# Editing a nanobody against a bacterial anti-sigma factor antagonist

An arginine is the landmark of this site, a long, positively charged side chain on the same helix as a patch of leucine and valine. It belongs to the target, a bacterial anti-sigma factor antagonist, and the binder is a nanobody (VHH).

Target sequence: MFSMQLEPHGVVRLTGRLDASEADRAIDGLDAITGPVTLDCSNLEYISSAGLSVMLVTHRRLRAAGHALRLTNLQPRVRNVFTYAGLHRVLQIE

Starting nanobody: QVQLQESGGGLVQAGGSLRLSCAASGSISDSDIVGWYRQAPGKQREFVAISGIGILYYAGSVKGRFTISRDNAKNTVYLQMNSLEPEDTAVYYCNVYDGGNDYWGQGTQVTVSA

Predicted structure:
């Protein structure tokens, strides 16, 4: 189960498991936000390589429009997935 | 500074194939993120394919039909496009992203006729 909750000021709270079955829907949901986006990952429990692609694709779109994508509150195990893939070098992870 | 030049576009009938090439003026490293984007008339530029740092991902509309690849020895990125549809008609842009800088090509026109 995966969900996204849009909150004020461009914050999107991610909950559950972001995998290949959810990746296209997640990209489409984030595409609705034309300004800067902050992902609150405090409830994100799992991410697959397809989920990492959501982050990279969204980052690329926002950067082209002059806006930041920020990821916050990653749980340690999920943060390790980003680091192992090398995404800590290209994404703003706080 | 890296400059990118796309080639291989053209006119093709629906169901056909094209292979786009993107030649880079400088080195493309394994850590660089390469991608293809497209822009149809009157529409915004949209994501097509992205590859790098263990990531390979395609837009849903092209999955199973398009393949991104690269040859770092030739500083070239490719997009193989099979089973083309009229909806694939667009200017296709190559992108290289090194984590700090974006490099874009000038684009190559792909036109798919019914």
């Amino acid at each position: 189960m995966f969900s996204m909750q849009l909150e004020p000021h461009g914050v999107v709270r991610l909950t559950g498991r972001l995998d290949a079955s959810e990746a296209d829907r997640a990209i489409d949901g984030l595409d609705a936000i034309t300004g800067p986006v902050t992902l609150d990952c405090s409830n994100l429990e799992y991410i697959s390589s397809a989920g990492l692609s959501v982050m990279l694709v969204t980052h690329r779109r926002l950067r082209a429009a002059g806006h930041a994508l920020r990821l916050t509150n990653l749980q340690p195990r999920v943060r390790n997935v980003f680091t192992y893939a090398g995404l800590h070098r290209v994404l703003q992870i706080e | 500074q890296v400059q990118l030049q796309e080639s291989g576009g053209g006119l093709v009938q629906a169901g056909g194939s094209l292979r786009l090439s993107c030649a880079a003026s400088g080195s493309i490293s394994d850590s660089d993120i390469v991608g293809w984007y497209r822009q149809a008339p009157g529409k915004q530029r949209e994501f097509v394919a992205i590859s790098g740092i263990g990531i390979l991902y395609y837009a849903g509309s092209v999955k199973g039909r398009f393949t991104i690849s690269r040859d770092n020895a030739k500083n070239t990125v490719y997009l193989q496009m099979n089973s083309l549809e009229p909806e694939d008609t667009a200017v296709y842009y190559c992108n290289v992203y090194d984590g700090g800088n974006d490099y874009w090509g000038q684009g190559t026109q792909v036109t798919v006729s019914a």

All structures and binding changes here are computed predictions, not measurements. Numbering runs sequentially along each chain rather than by an antibody scheme. Each variant is built on and compared with the parent, the best design so far.

## Tyr97→Leu

The binder's Tyr97, in CDR3, hydrogen-bonds to target His59 and rests against Arg60, the landmark arginine, and Arg63. For this binder, Tyr97→Leu is predicted to hinder binding. The variant has no reliable placement on the target, so any explanation is an inference: leucine offers neither a hydroxyl nor a flat ring.

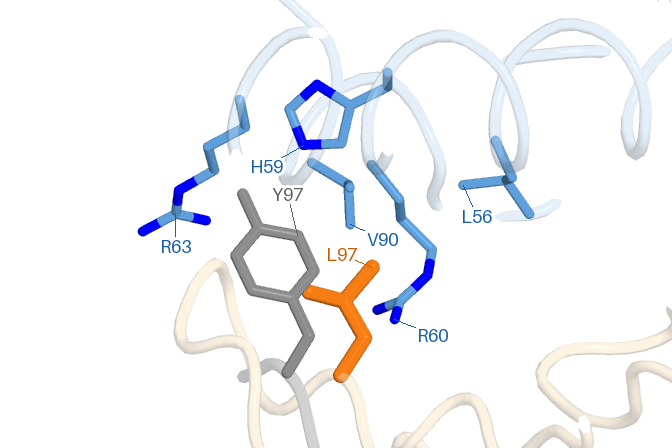
Tyr97→Leu near target His59, Arg60 and Arg63, with the old side chain gray, the new one orange and target residues blue. Here and below, any dashes link polar atoms that lie close in one sampled model; the description keeps to bonds found in a majority of the models.

## Gly99→Leu

Gly99, also in CDR3, only grazes target Arg89 and Val90. The computed change in binding for Gly99→Leu is a decrease. No trustworthy pose emerges. The loop may need glycine's backbone freedom, or may lack room for a side chain.

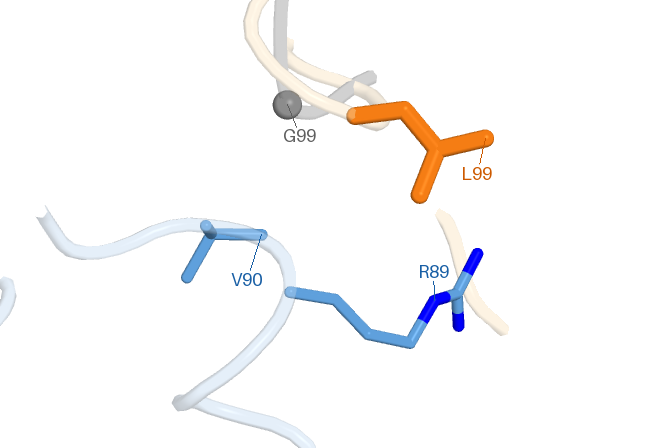
Gly99→Leu with target Arg89 and Val90.

## Ile50→Tyr

The binder's Ile50, in CDR2, sits against target Leu56. With Ile50→Tyr, the modelled interaction is undermined. The new contacts are uncertain, but a long ring with a polar tip plausibly fits this hydrophobic spot less well than compact isoleucine.

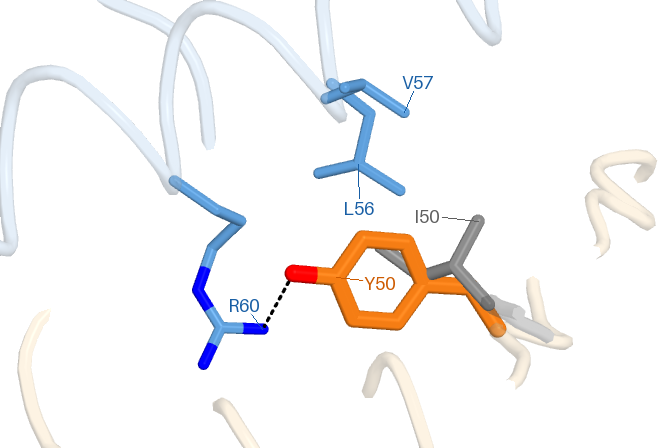
Ile50→Tyr beside target Leu56, Val57 and Arg60.

## Tyr97→Trp

The parent's Tyr97 lies along target Arg60 and Arg63 and hydrogen-bonds to His59. Next to the parent, the Tyr97→Trp variant is predicted to bind worse. Its position on the target is unresolved. Aromatic character alone seems insufficient, since tryptophan is broader and places its hydrogen-bond donor differently.

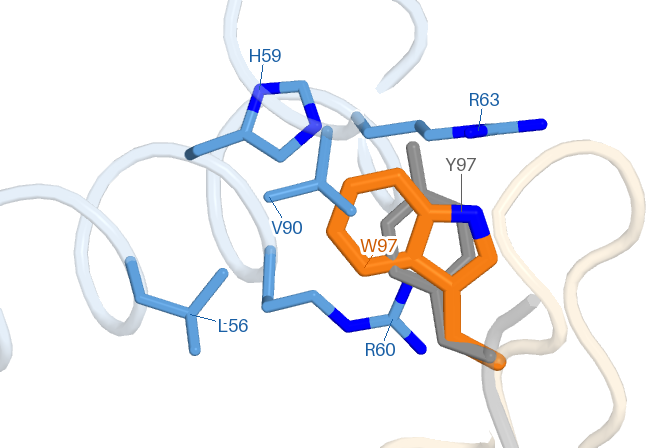
Tyr97→Trp among target Leu56, His59, Arg60, Arg63 and Val90.

## Tyr57→Leu

The binder's Tyr57, in CDR2, contacts target Ala23, Ile27 and Ser53 and hydrogen-bonds to Asp24. Introducing Tyr57→Leu is expected to lower binding. The docking becomes uncertain, perhaps because leucine, though hydrophobic, is too small to span the two helices that the ring touches.

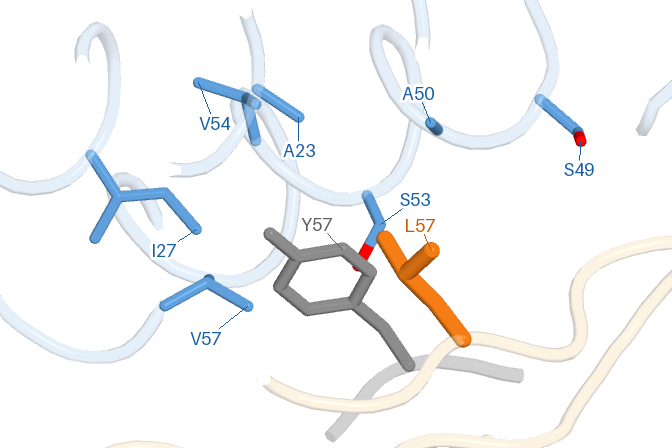
Tyr57→Leu near target Ala23, Ile27, Ser53 and Val57.

## Ile50→Lys

The parent's Ile50 makes a nonpolar contact with target Leu56. The Ile50→Lys form is predicted to grip the target less tightly. It finds no dependable pose. Lysine would put a positive charge by a hydrophobic patch and near target Arg60, and like tyrosine it is longer and more polar than isoleucine.

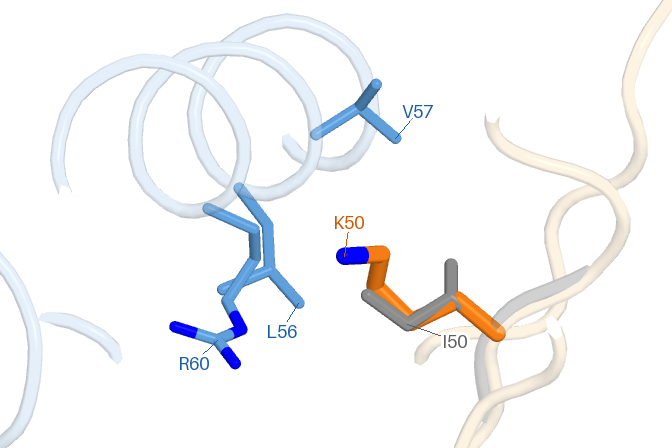
Ile50→Lys laid onto the parent's pose, with target Leu56, Val57 and Arg60.

## Tyr97→His

This edit puts a smaller ring where the binder's Tyr97 meets target His59, Arg60 and Arg63. Tyr97→His hinders binding in the prediction, and the complex is poorly defined. With leucine and tryptophan also falling short, the position seems to need tyrosine's particular combination of ring, reach and hydroxyl.

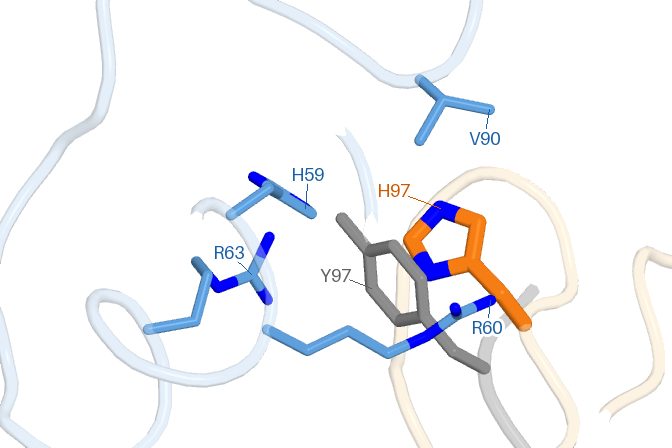
Tyr97→His with target His59, Arg60, Arg63 and Val90.

## Asp102→Asn

Asp102, in CDR3, forms salt bridges with target Arg60 and Arg63. Predicted binding decreases with Asp102→Asn, and no clear binding mode remains. Asparagine keeps nearly the same shape but is neutral, which points to the negative charge as the important feature.

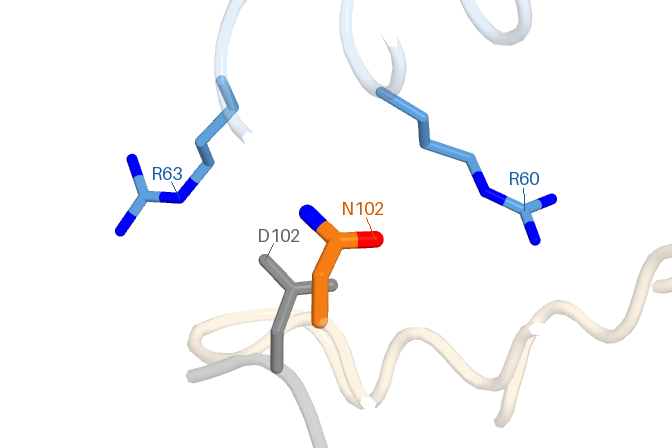
Asp102→Asn facing target Arg60 and Arg63.

## Asp102→Leu

Here a hydrocarbon side chain replaces the binder aspartate that pairs with target Arg60 and Arg63. Asp102→Leu undermines the computed interaction. The pose is again unreliable. Leucine supplies neither charge nor hydrogen bonds, so the result fits the idea that these arginines need an acidic partner.

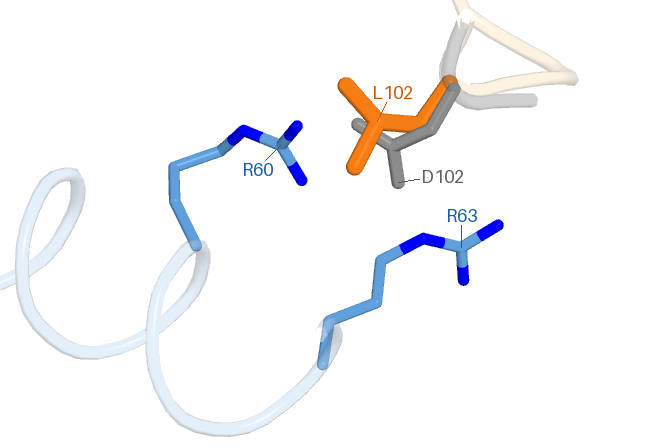
Asp102→Leu laid onto the parent's pose, next to target Arg60 and Arg63.

## Tyr57→Asn

The parent's Tyr57 combines a hydrogen bond to target Asp24 with contacts to Ala23, Ile27 and Ser53. Compared with the parent, the Tyr57→Asn variant is expected to bind worse. It cannot be placed with confidence. Both leucine and asparagine give up the ring, suggesting that a broad surface matters here.

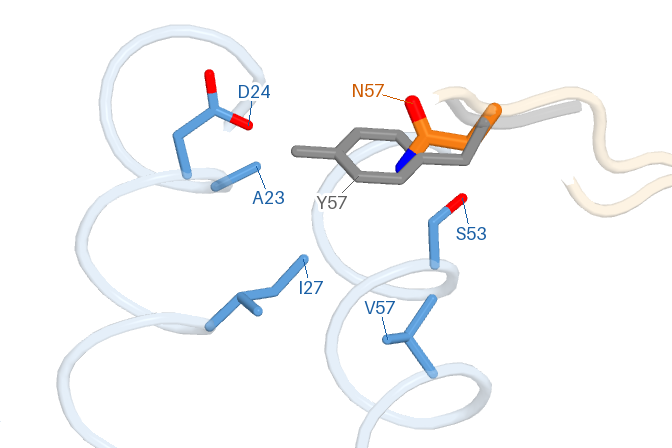
Tyr57→Asn laid onto the parent's pose, with target Ala23, Asp24, Ile27, Ser53 and Val57.

## Gly54→Ile

The binder's Gly54 lies between two isoleucines in CDR2 and has no consistent target contact. Introducing Gly54→Ile is predicted to raise binding, and this variant becomes the parent.

Ile54 nestles against target Leu52, Tyr84 and Ala85, probably covering hydrophobic surface that glycine leaves unused. Its neighbours adjust too: binder Ile53 trades target Leu87 for Ala85, and binder Ile33 loses its contact with Val90.

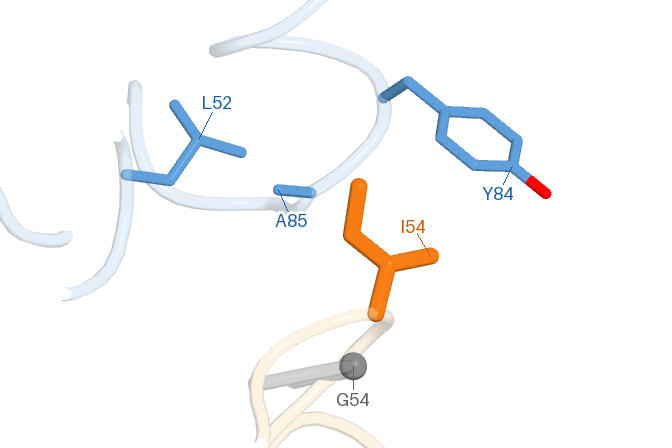
Gly54→Ile with target Leu52, Tyr84 and Ala85.

## Gly100→Pro

The backbone of Gly100, in CDR3, hydrogen-bonds to target Arg63. In the model, the Gly100→Pro form grips the target more tightly, so it is carried forward along with Ile54.

Pro100 itself has no lasting target contact, and the bond to Arg63 is gone. Instead, binder Ser31 and Asp98 gain backbone hydrogen bonds to target Arg89. The benefit is probably indirect, with proline restricting the loop to a shape that presents other residues better.

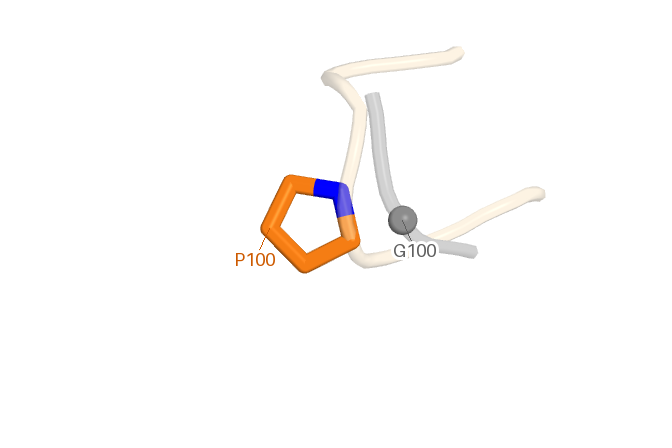
Gly100→Pro, with no target residue close enough to be drawn.

## Leu56→Lys

The binder's own Leu56, in CDR2, just brushes target Ser53. For this binder, Leu56→Lys is predicted to be roughly binding-neutral, and the parent keeps leucine. Lysine makes the same marginal contact, so this side chain probably points mostly away from the target, where a charge costs little.

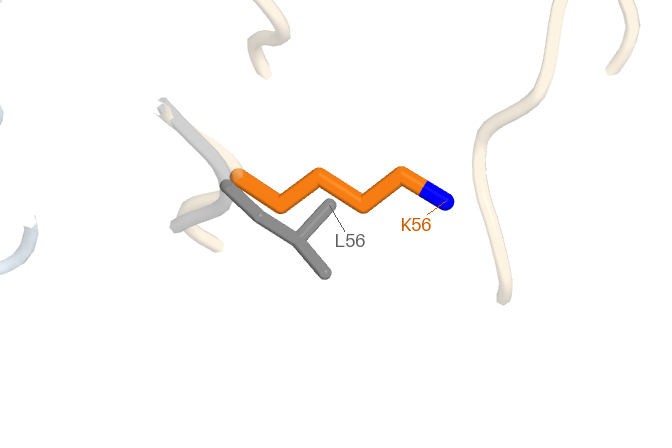
Binder Leu56→Lys, with no target residue near enough to be drawn.

## Asp98→Trp

In the parent, CDR3's Asp98 makes a backbone hydrogen bond to target Arg89. The computed change for Asp98→Trp is a large decrease in binding, with no credible pose. Losing a backbone bond is not an obvious explanation, since tryptophan has a backbone too. Its bulk may distort the loop, or the negative charge near Arg89 may be missed.

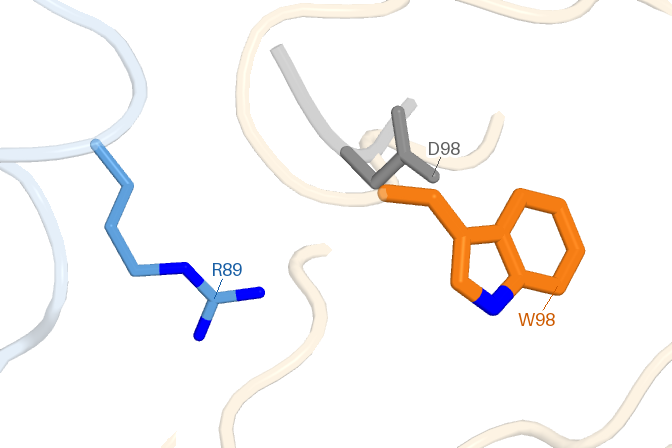
Asp98→Trp beside target Arg89.

## Ile33→Gly

The binder's Ile33, in CDR1, leans on target Leu56. With Ile33→Gly, the predicted interaction is severely undermined, and the binder has no settled position. Removing the side chain probably leaves a gap over that leucine, and glycine may also loosen the binder's own structure.

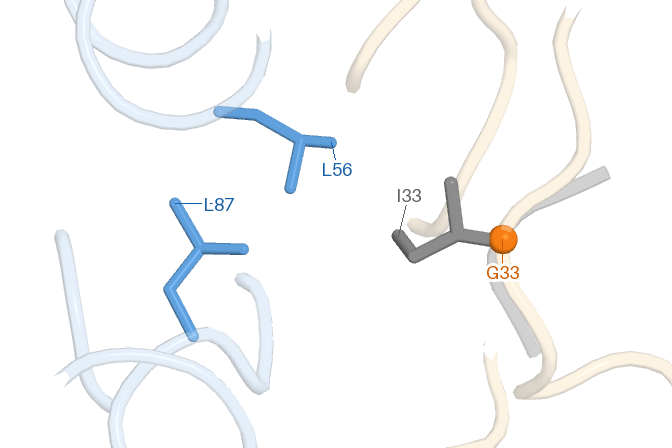
Ile33→Gly with target Leu56 and Leu87.

## Tyr57→Trp

In the current parent, Tyr57 hydrogen-bonds to target Asp24 and touches Ile27 and Ser53. Next to that parent, the Tyr57→Trp variant is predicted to bind better, and the edit is kept.

Trp57 contacts target Ala23, Ile27, Ala50, Ser53 and Val57, without the hydrogen bond to Asp24. The wider ring seems to more than repay that loss by covering more of both helices. This agrees with the leucine and asparagine results, which suggest that aromatic surface is what counts here.

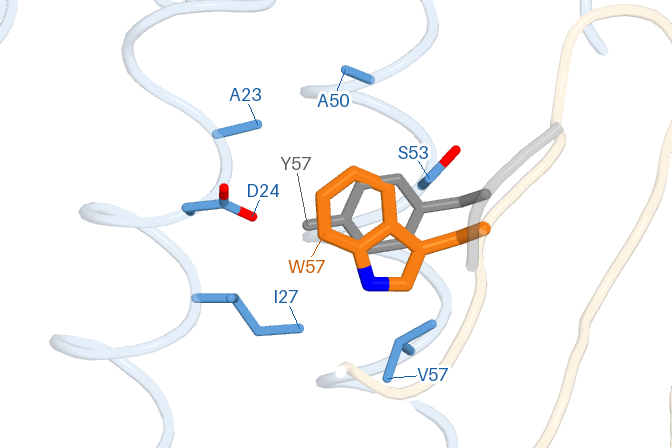
Tyr57→Trp among target Ala23, Asp24, Ile27, Ala50, Ser53 and Val57.

## The best design

The best design overall is Gly54→Ile/Tyr57→Trp/Gly100→Pro. It is predicted to bind far better than the starting nanobody, although its modelled interface is only moderately confident.

Final sequence: QVQLQESGGGLVQAGGSLRLSCAASGSISDSDIVGWYRQAPGKQREFVAISGIIILWYAGSVKGRFTISRDNAKNTVYLQMNSLEPEDTAVYYCNVYDGPNDYWGQGTQVTVSA

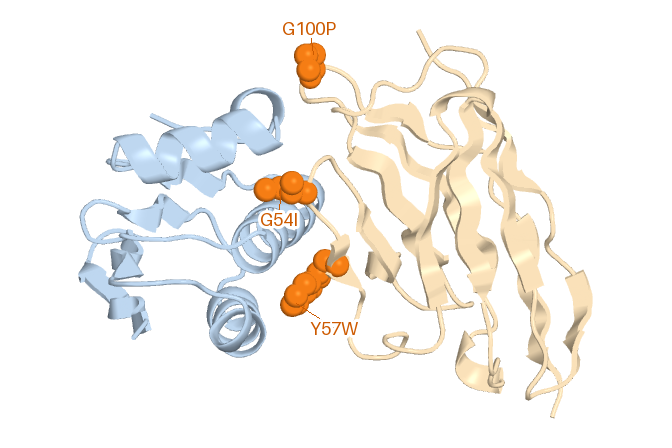
The whole final complex, with the target pale blue, the binder pale orange and the side chains that differ from the start as orange spheres.

## What this target wants

The predictions favor broad hydrophobic coverage of the target's helices. Binder Ile33 and Ile50 meet target Leu56, while Ile53, Ile54 and Ile55 together cover Leu52, Ser53, Tyr84 and Ala85. Position 57 does best with a large aromatic side chain, tryptophan ahead of tyrosine. Framework Phe47 contacts target Val57, though no variant tests it.

On the polar side, the predictions favor an acidic residue at binder position 102 for target Arg60 and Arg63, and tyrosine at 97 for His59 and Arg60. Proline at 100 appears to help by shaping CDR3. The final model also pairs binder Lys63 with target Asp24, Asn95 with Arg60 and Ser31 with Arg89, all untested by edits at those positions.

The edits to avoid, by these predictions, are those that shrink binder positions 33 or 57, put long, polar-tipped side chains at 50, neutralize 102, replace Tyr97 or add bulk at 98 or 99. Extra size pays at 54 and 57, where the target seems to have hydrophobic surface left to cover.